Engineer: The target is 2-oxoacid:acceptor oxidoreductase from Syntrophomonadaceae, possibly just one domain of it, and the binder is a nanobody. Residue numbers simply count along each chain shown.
Target sequence: MARGVVTFSSDRCKACGLCILFCPKQIMGFDKTSINILGYHPVSLVKPEDCNGCGICAVMCPDLVIEVGRE
Starting nanobody: QVQLQESGGGLVQAGGSLRLSCAASGTIVSRNILGWYRQAPGKERELVAGINPGGTTPYADSVKGRFTISRDNAKNTVYLQMNSLKPEDTAVYYCAVFRRLPGRRHAYEYYWGQGTQVTVSS

This is the structural model for those sequences.
């Protein structure tokens, strides 16, 4: 089964939460250990092994943070 | 010009119900992503429910099973039905619309309402 690969441009993230809420696998969350240049805890992939590469997170992101591919 | 007006907030006892409304103008709610956010004193704003054009309605774990987002396309209005309210639900509730920019695949303008206060007493 192809695994999704997700790349984040974390300094663009304004922590809107859309990608987290709409992820069908519910494997995304905010990285509370870092703060980006805008002052937000950016989104991260909490359980990357479960990503199927559907791309919904990238489509939902209003700030162009997320790029999705497949291995 | 996009405008959002929330209503339906108020004071309610724990276990009670409220329905919030978000009346939109200048955009069509059925063609955009809308979300309900809340912000309690001293806390960060939190997305609790969303609805996309395809009708998918995800919820934050903290409200799942108690809150229901819906829309009435004829009234261009989005609702949040809040049941089994807890003191922890006390917050200002905001609706937001994420409107796709013309000619761009992934970029959105986002607009916020003024907010409506929900207070849940124990």
């Amino acid at each position: 089964m192809a695994r999704g690969v997700v790349t984040f441009s974390s300094d663009r993230c304004k922590a809107c939460g859309l990608c987290i809420l709409f992820c069908p696998k519910q494997i995304m969350g905010f990285d509370k250990t870092s703060i980006n240049i805008l002052g937000y805890h950016p989104v991260s992939l909490v359980k990357p092994e479960d990503c199927n590469g559907c791309g919904i997170c990238a489509v939902m992101c209003p700030d162009l943070v997320i790029e999705v591919g497949r291995e | 010009q996009v405008q959002l007006q929330e209503s339906g907030g108020g004071l309610v006892q724990a276990g009670g119900s409220l329905r919030l409304s978000c009346a939109a103008s200048g955009t069509i709610v059925s063609r955009n992503i809308l979300g309900w956010y809340r912000q309690a004193p001293g806390k960060e704003r939190e997305l609790v429910a969303g609805i996309n054009p395809g009708g998918t309605t995800p919820y934050a774990d903290s409200v799942k099973g108690r809150f229901t987002i819906s829309r009435d396309n004829a009234k261009n209005t989005v609702y949040l039905q809040m049941n089994s309210l807890k003191p922890e639900d006390t917050a200002v509730y905001y609706c937001a619309v994420f409107r796709r920019l013309p000619g761009r695949r992934h970029a959105y303008e986002y607009y916020w309402g003024q907010g409506t206060q929900v207070t849940v007493s124990s």
How does the starting design sit?

Analyst: Everything here, poses and rankings alike, is computed from predicted structures; no binding has been measured. In the model, the nanobody covers a greasy patch on the target: Leu18, Leu21, Phe22 and Met60. From the binder, Ile33 in CDR1, Asn52 and Pro58 in CDR2, Phe98 in CDR3 and the framework residue Leu47 all reach into it. Framework Tyr37 hydrogen-bonds to the backbone of target Cys16. Along the edge, CDR3 supplies His106 against target Leu64, Tyr108 against target Pro62 with a hydrogen bond to the backbone of target Val59, and Tyr110 against target Pro62 and Asp63, with a hydrogen bond to Asp63.

Engineer: Start with CDR1, in the greasy patch. What does Ile33→Val do?

Analyst: It is predicted to be neutral, so the running best remains the starting design. Val33 touches the same target residues as Ile33 did: Leu18, Phe22 and Met60. The likely reason is that valine is only slightly smaller and just as nonpolar.

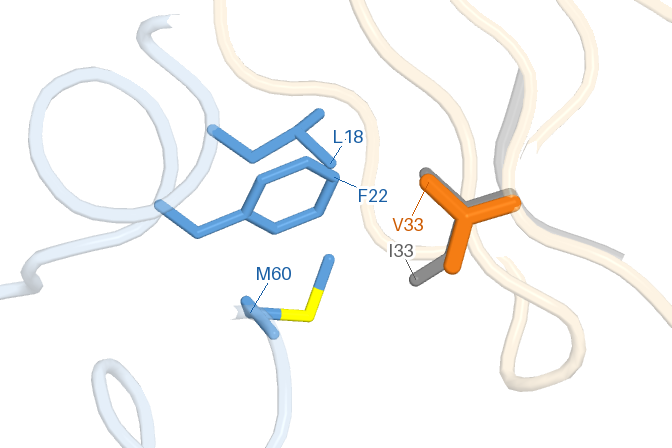
Close-up of Ile33→Val with target Leu18, Phe22 and Met60; the old side chain is gray, the new one orange and the target's residues blue. Throughout, dashed lines are the polar contacts of just the one model drawn; some don't hold up in repeat predictions, and the text doesn't count them.

Engineer: Now CDR3. Phe98 lies against target Leu18 and Pro62. What about Phe98→Leu?

Analyst: This mutant is far inferior by the score, and the running best is unchanged. The model no longer places the binder with any confidence, so there are no new contacts to read. Leucine is still nonpolar, which suggests that the aromatic ring itself matters here.

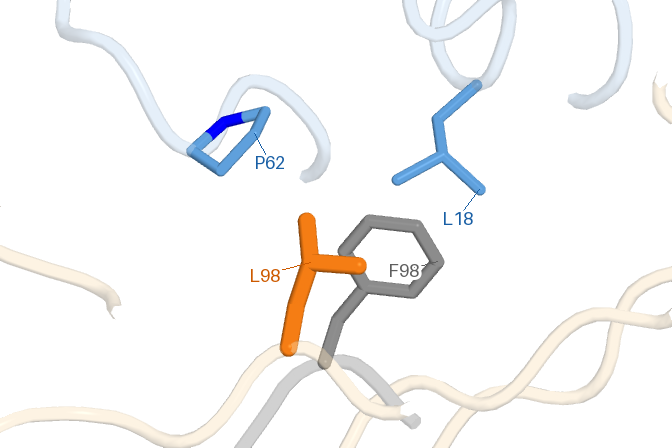
Close-up of Phe98→Leu with target Leu18 and Pro62.

Engineer: Next is a pair, Ile33→Glu + Tyr110→Phe. One puts a charge in CDR1; the other removes only a hydroxyl at the end of CDR3.

Analyst: The predicted effect is strongly negative, and the pair is dropped. Neither new residue gets a reliable placement. A charged glutamate probably fits poorly against target Leu18, Phe22 and Met60, while Phe110 cannot make the hydrogen bond that Tyr110 has with target Asp63. The pair doesn't show which swap costs more.

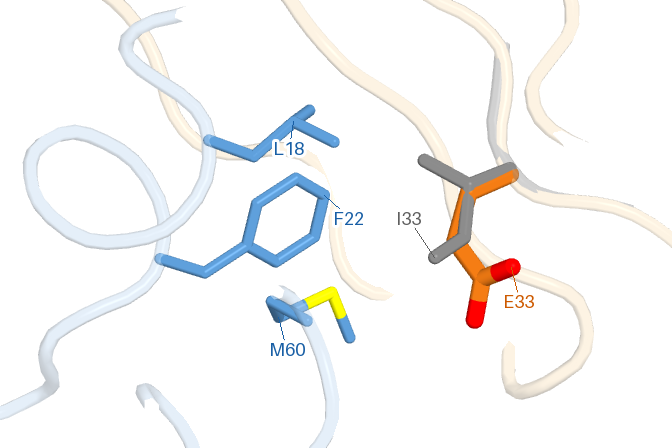
Close-up of Ile33→Glu, laid onto the earlier design's pose, with target Leu18, Phe22 and Met60.

Engineer: Gly50 in CDR2 has no side chain and only grazes target Leu21 and Phe22. What does Gly50→Val do?

Analyst: It is predicted to be highly deleterious, so Gly50 stays. The binding pose becomes unreliable. Valine is nonpolar like its surroundings, so the added bulk is the likelier problem.

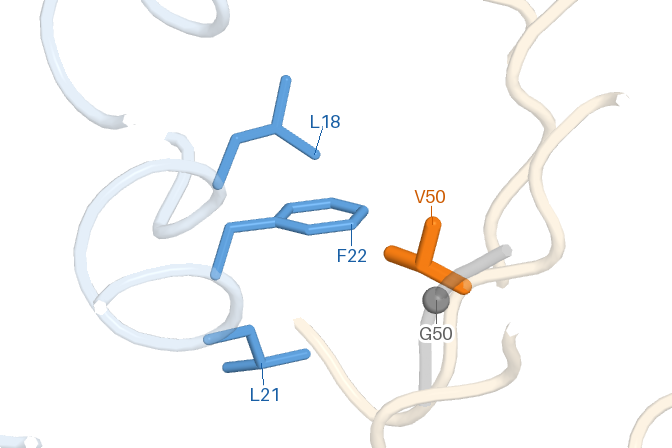
Close-up of Gly50→Val with target Leu18, Leu21 and Phe22.

Engineer: Take Pro58→Leu + His106→Asn. Pro58 rests on target Leu21 and Phe22, and His106 on target Leu64.

Analyst: By the score this mutant is far inferior, and neither swap is kept. The binder takes up a different pose, in which Leu58 reaches target Gly17, Ile20, Leu21 and Phe30, while Asn106 has only a faint contact with target Val59. Extra nonpolar contact at 58 evidently doesn't rescue the prediction, but the two swaps can't be separated.

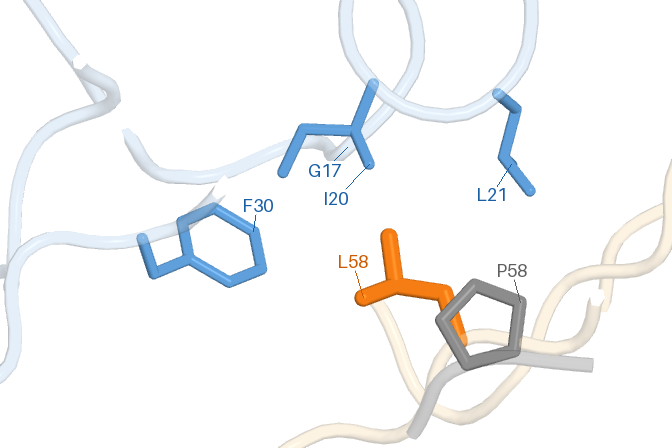
Close-up of Pro58→Leu, with the old binder laid onto the new pose, and target Gly17, Ile20, Leu21 and Phe30.

Engineer: And Pro58→Val + Tyr110→Leu, which puts a nonpolar side chain at both ends of the site?

Analyst: Strongly negative again, in prediction, and the running best holds. The pose shifts: Val58 sits on target Ile20 and Leu21, and Leu110 has no lasting contact. Also gone are Tyr37's hydrogen bond to the backbone of target Cys16, Asn52's contact with target Phe22 and Phe98's with target Pro62. Leucine cannot replace the tyrosine's hydrogen bond to target Asp63, which may contribute.

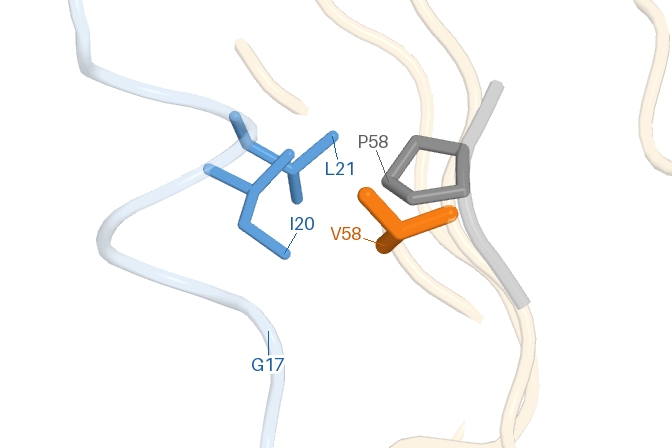
Close-up of Pro58→Val, with the old binder laid onto the new pose, and target Gly17, Ile20 and Leu21.

Engineer: Let's isolate position 58, then, with a polar residue: Pro58→Asn.

Analyst: That mutant is predicted to be deleterious, though less severely, and proline stays. Asn58 still touches target Leu21 and Phe22. Elsewhere, binder Glu44 gains a salt bridge with target Lys32 and Tyr110 gains contact with target Cys16, but Tyr108 loses its hydrogen bond to the backbone of target Val59. A polar amide is probably a poorer match for that greasy surface.

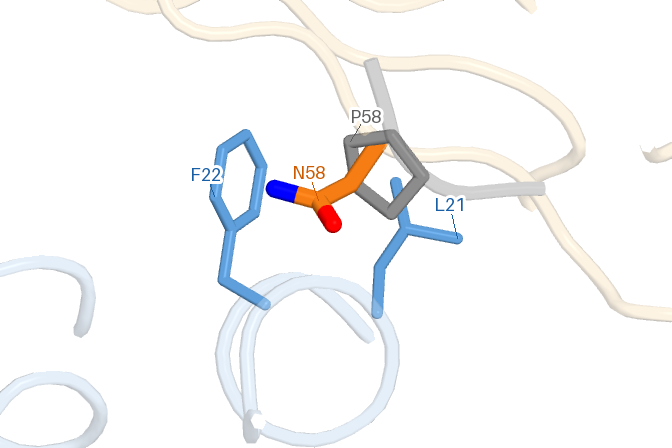
Close-up of Pro58→Asn with target Leu21 and Phe22.

Engineer: What about Thr56→Leu + Tyr110→Gly? Thr56, in CDR2, lies at the margin of target Phe22.

Analyst: The pair is far inferior by the score, so both original residues remain. No trustworthy pose emerges. Glycine removes the whole side chain that meets target Pro62 and Asp63, a plausible loss, though Leu56 may be as much to blame.

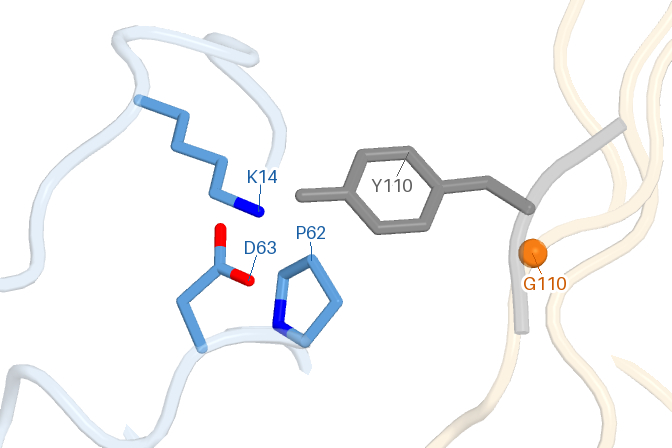
Close-up of Tyr110→Gly with target Lys14, Pro62 and Asp63.

Engineer: Try Asn52→Trp + Tyr110→Val. Asn52 contacts target Phe22, and tryptophan is far larger.

Analyst: This one is predicted to be highly deleterious, and it is not carried forward. The binder's placement is again uncertain. Val110 cannot hydrogen-bond to target Asp63, and Trp52 brings much more bulk; either could contribute.

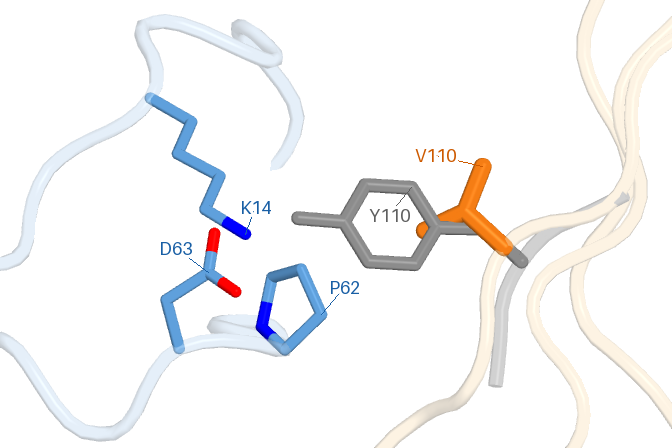
Close-up of Tyr110→Val, laid onto the earlier design's pose, with target Lys14, Pro62 and Asp63.

Engineer: The same two positions, now with charges: Asn52→Asp + Tyr110→Arg.

Analyst: The predicted effect is positive, and this mutant becomes the running best, carrying both swaps. Asp52 keeps the contact with target Phe22. Arg110 still lies on target Pro62 and now forms a salt bridge with target Asp63 where the tyrosine had a hydrogen bond. Pairing opposite charges is a likely source of the gain, although Asp52's share is unknown.

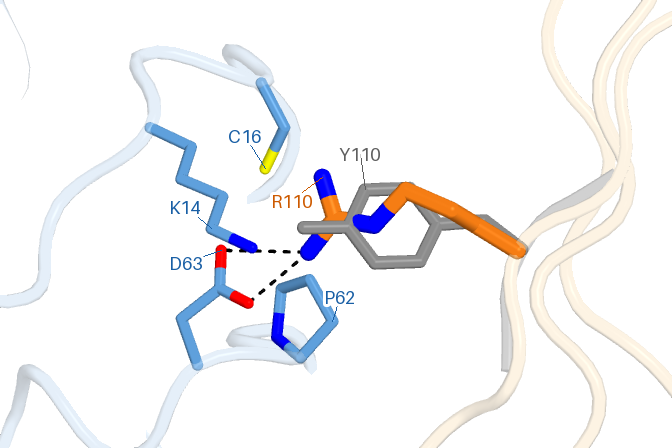
Close-up of Tyr110→Arg with target Lys14, Cys16, Pro62 and Asp63.

Engineer: On that background, consider Tyr59→His + Tyr108→Asp. Tyr59 only brushes target Leu21, while Tyr108 has real contacts.

Analyst: The pair is superior by the score, and both swaps join the running best. The local contacts don't explain it: His59 still only brushes target Leu21, and Asp108 loses the hydrogen bond to the backbone of target Val59 and keeps just a light touch on target Pro62. Elsewhere, binder Glu44 gains a salt bridge with target Lys32, which may help, while Arg110 now lies near the like-charged target Lys14.

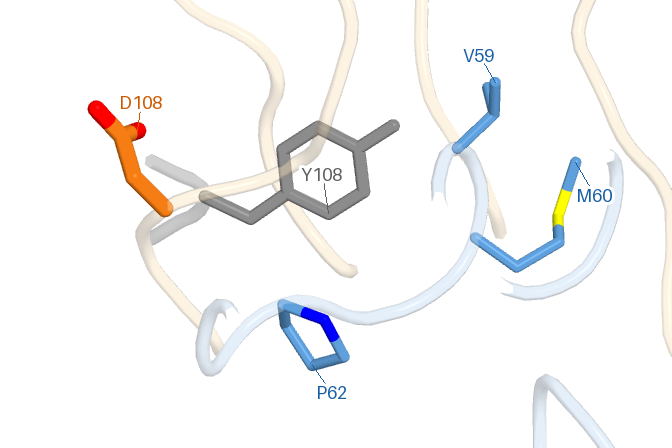
Close-up of Tyr108→Asp with target Val59, Met60 and Pro62.

Engineer: Can large aromatics fill CDR2? The mutant is Ile51→Trp + Pro58→Trp.

Analyst: It is predicted to be far worse than the running best, which stands. The model gives no dependable pose. Ile51 only skims target Phe22 and Pro58 rests on target Leu21 and Phe22, so two much bulkier side chains may simply crowd the site.

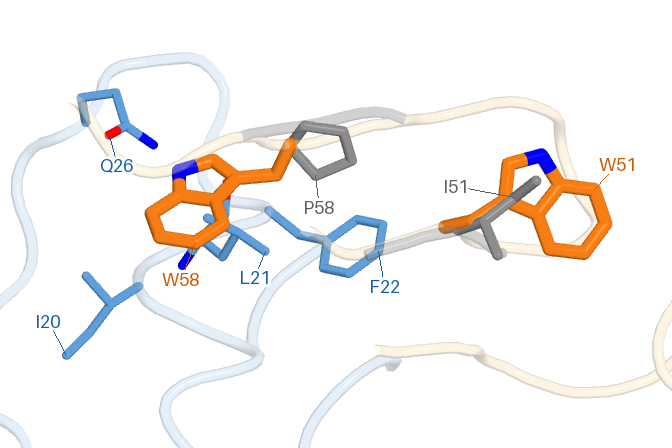
Close-up of Pro58→Trp and Ile51→Trp, laid onto the earlier design's pose, with target Ile20, Leu21, Phe22 and Gln26.

Engineer: Smaller nonpolar residues, then: Thr56→Ile + Pro58→Val. Thr56 now contacts target Phe22 properly.

Analyst: The predicted effect is strongly negative, and both swaps are rejected. Confidence in the pose is lost, so the contacts offer no explanation. Both new residues are nonpolar, which suggests that greasiness alone isn't enough in this loop.

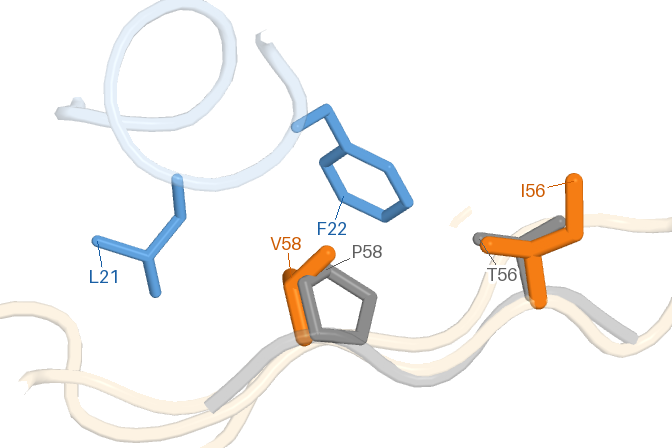
Close-up of Pro58→Val and Thr56→Ile with target Leu21 and Phe22.

Engineer: Let's return to Ile33→Val, neutral on the starting design. How does it fare on this background?

Analyst: Here it is predicted to be beneficial, and Val33 enters the running best. Its own contacts, with target Leu18 and Met60, match those of Ile33. The changes are elsewhere: Arg100 gains a hydrogen bond to the backbone of target Val59, Arg104 gains one to the backbone of target Cys61, and Asp108 pairs backbone to backbone with target Pro62. These added bonds may account for the gain.

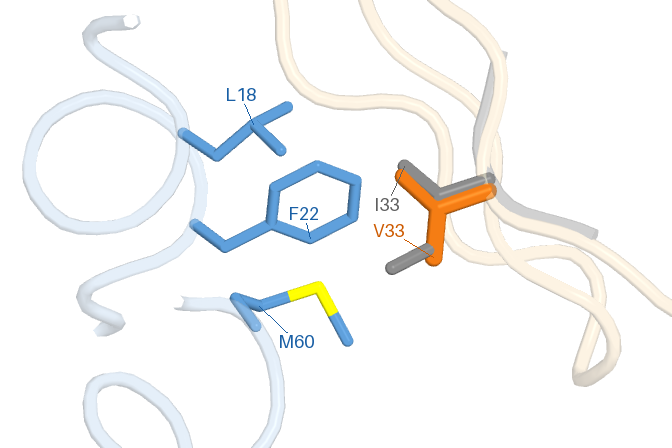
Close-up of Ile33→Val with target Leu18, Phe22 and Met60.

Engineer: Arg104 hydrogen-bonds to the backbone of target Ala58 and Cys61 and lies on target Leu64. What happens with Arg104→Met?

Analyst: By the score it is inferior, so arginine is retained. Met104 has no stable contact with the target. Methionine is long but uncharged and cannot replace arginine's hydrogen bonds, a likely reason for the drop.

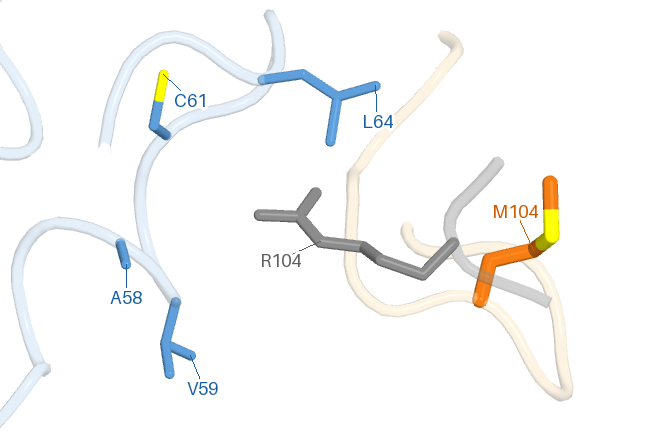
Close-up of Arg104→Met with target Ala58, Val59, Cys61 and Leu64.

Engineer: Asp52→Glu + Asp108→Gly keeps the charge at 52 and removes it at 108.

Analyst: This pair is predicted to be deleterious, and the running best keeps both aspartates. Glu52 touches target Met60 as well as Phe22. Gly108 keeps the backbone hydrogen bond with target Pro62 but loses the side-chain contact, and Arg104 loses its bond to the backbone of target Cys61. Those losses may outweigh the extra reach at 52.

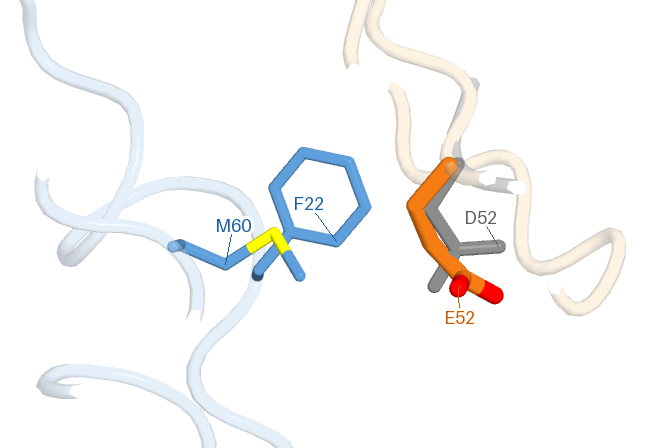
Close-up of Asp52→Glu with target Phe22 and Met60.

Engineer: Back to CDR3's aromatic residue, with a flexible nonpolar one instead: Phe98→Met.

Analyst: Far inferior, by the score, and Phe98 stays. As with leucine, the model loses a confident pose. Two nonpolar residues without a ring have now failed in prediction, which strengthens the inference that this spot wants an aromatic.

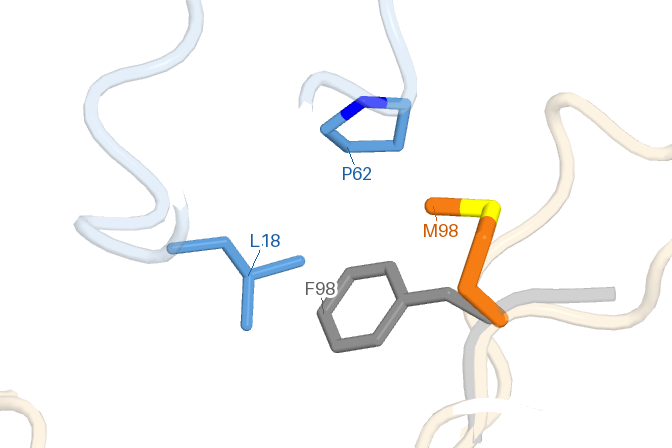
Close-up of Phe98→Met, laid onto the earlier design's pose, with target Leu18 and Pro62.

Engineer: Now Asp52→Tyr + Asp108→Leu, which trades both charges for larger side chains.

Analyst: The predicted effect is strongly negative, and nothing is carried forward. The binder has no reliable placement. Losing two negative charges may matter, but the pair can't say which position is responsible.

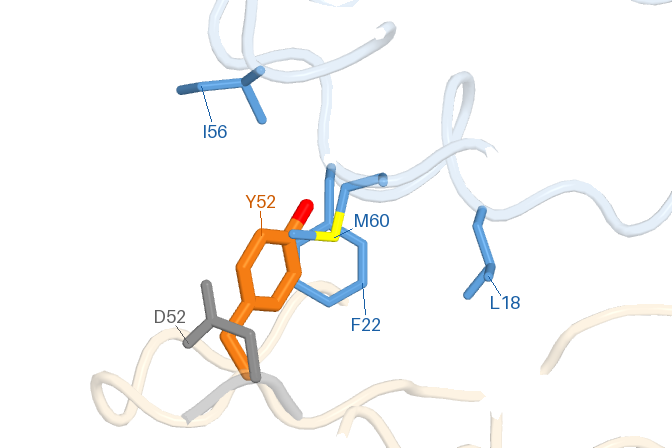
Close-up of Asp52→Tyr, laid onto the earlier design's pose, with target Leu18, Phe22, Ile56 and Met60.

Engineer: And a small polar residue at 104: Arg104→Ser?

Analyst: It is predicted to be deleterious, so the running best doesn't change. Ser104 makes no lasting contact with the target, though His106 moves onto target Leu64. Serine is polar but short, so it probably cannot reach what arginine reaches.

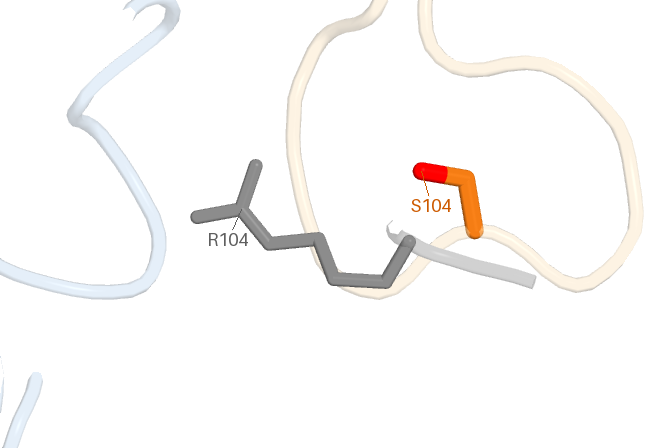
Close-up of Arg104→Ser, with the old binder laid onto the new pose; no target residue is close enough to be drawn.

Engineer: Which design is the overall best, then?

Analyst: It is the mutant that combines Ile33→Val, Asn52→Asp, Tyr59→His, Tyr108→Asp and Tyr110→Arg, predicted to be far superior to the starting design, with a confident interface.
Best design: QVQLQESGGGLVQAGGSLRLSCAASGTIVSRNVLGWYRQAPGKERELVAGIDPGGTTPHADSVKGRFTISRDNAKNTVYLQMNSLKPEDTAVYYCAVFRRLPGRRHADERYWGQGTQVTVSS

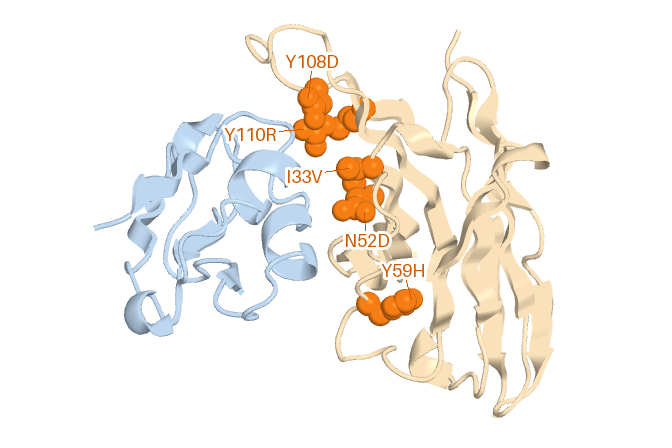
The whole final complex, with the target in pale blue, the binder in pale orange and the side chains that differ from the start as orange spheres.

Engineer: What does this target want from a binder?

Analyst: The predictions favor a compact nonpolar core with a polar, charged rim. In the core, binder position 98 needs an aromatic: phenylalanine on target Leu18 and Pro62 outranks both leucine and methionine, each tested alone. Position 33 suits a modest nonpolar side chain; valine is neutral or better, while glutamate fails, though only in a pair. Proline at 58 beats asparagine directly, and leucine, valine and tryptophan fail there in pairs. Glycine at 50 shouldn't give way to valine. Tyr37 and Leu47 also carry contacts but are never varied.

At the rim, arginine at 104 is well supported, since methionine and serine both do worse alone. Arginine at 110 can pair with target Asp63, and aspartate suits 52 and 108, but these three are tested only in pairs, so their separate shares stay open, as does that of His59.

What to avoid is bulk in CDR2, charge against the greasy patch, and the loss of polar partners around target Ala58 to Asp63. Extra nonpolar contact is no guarantee of a better prediction.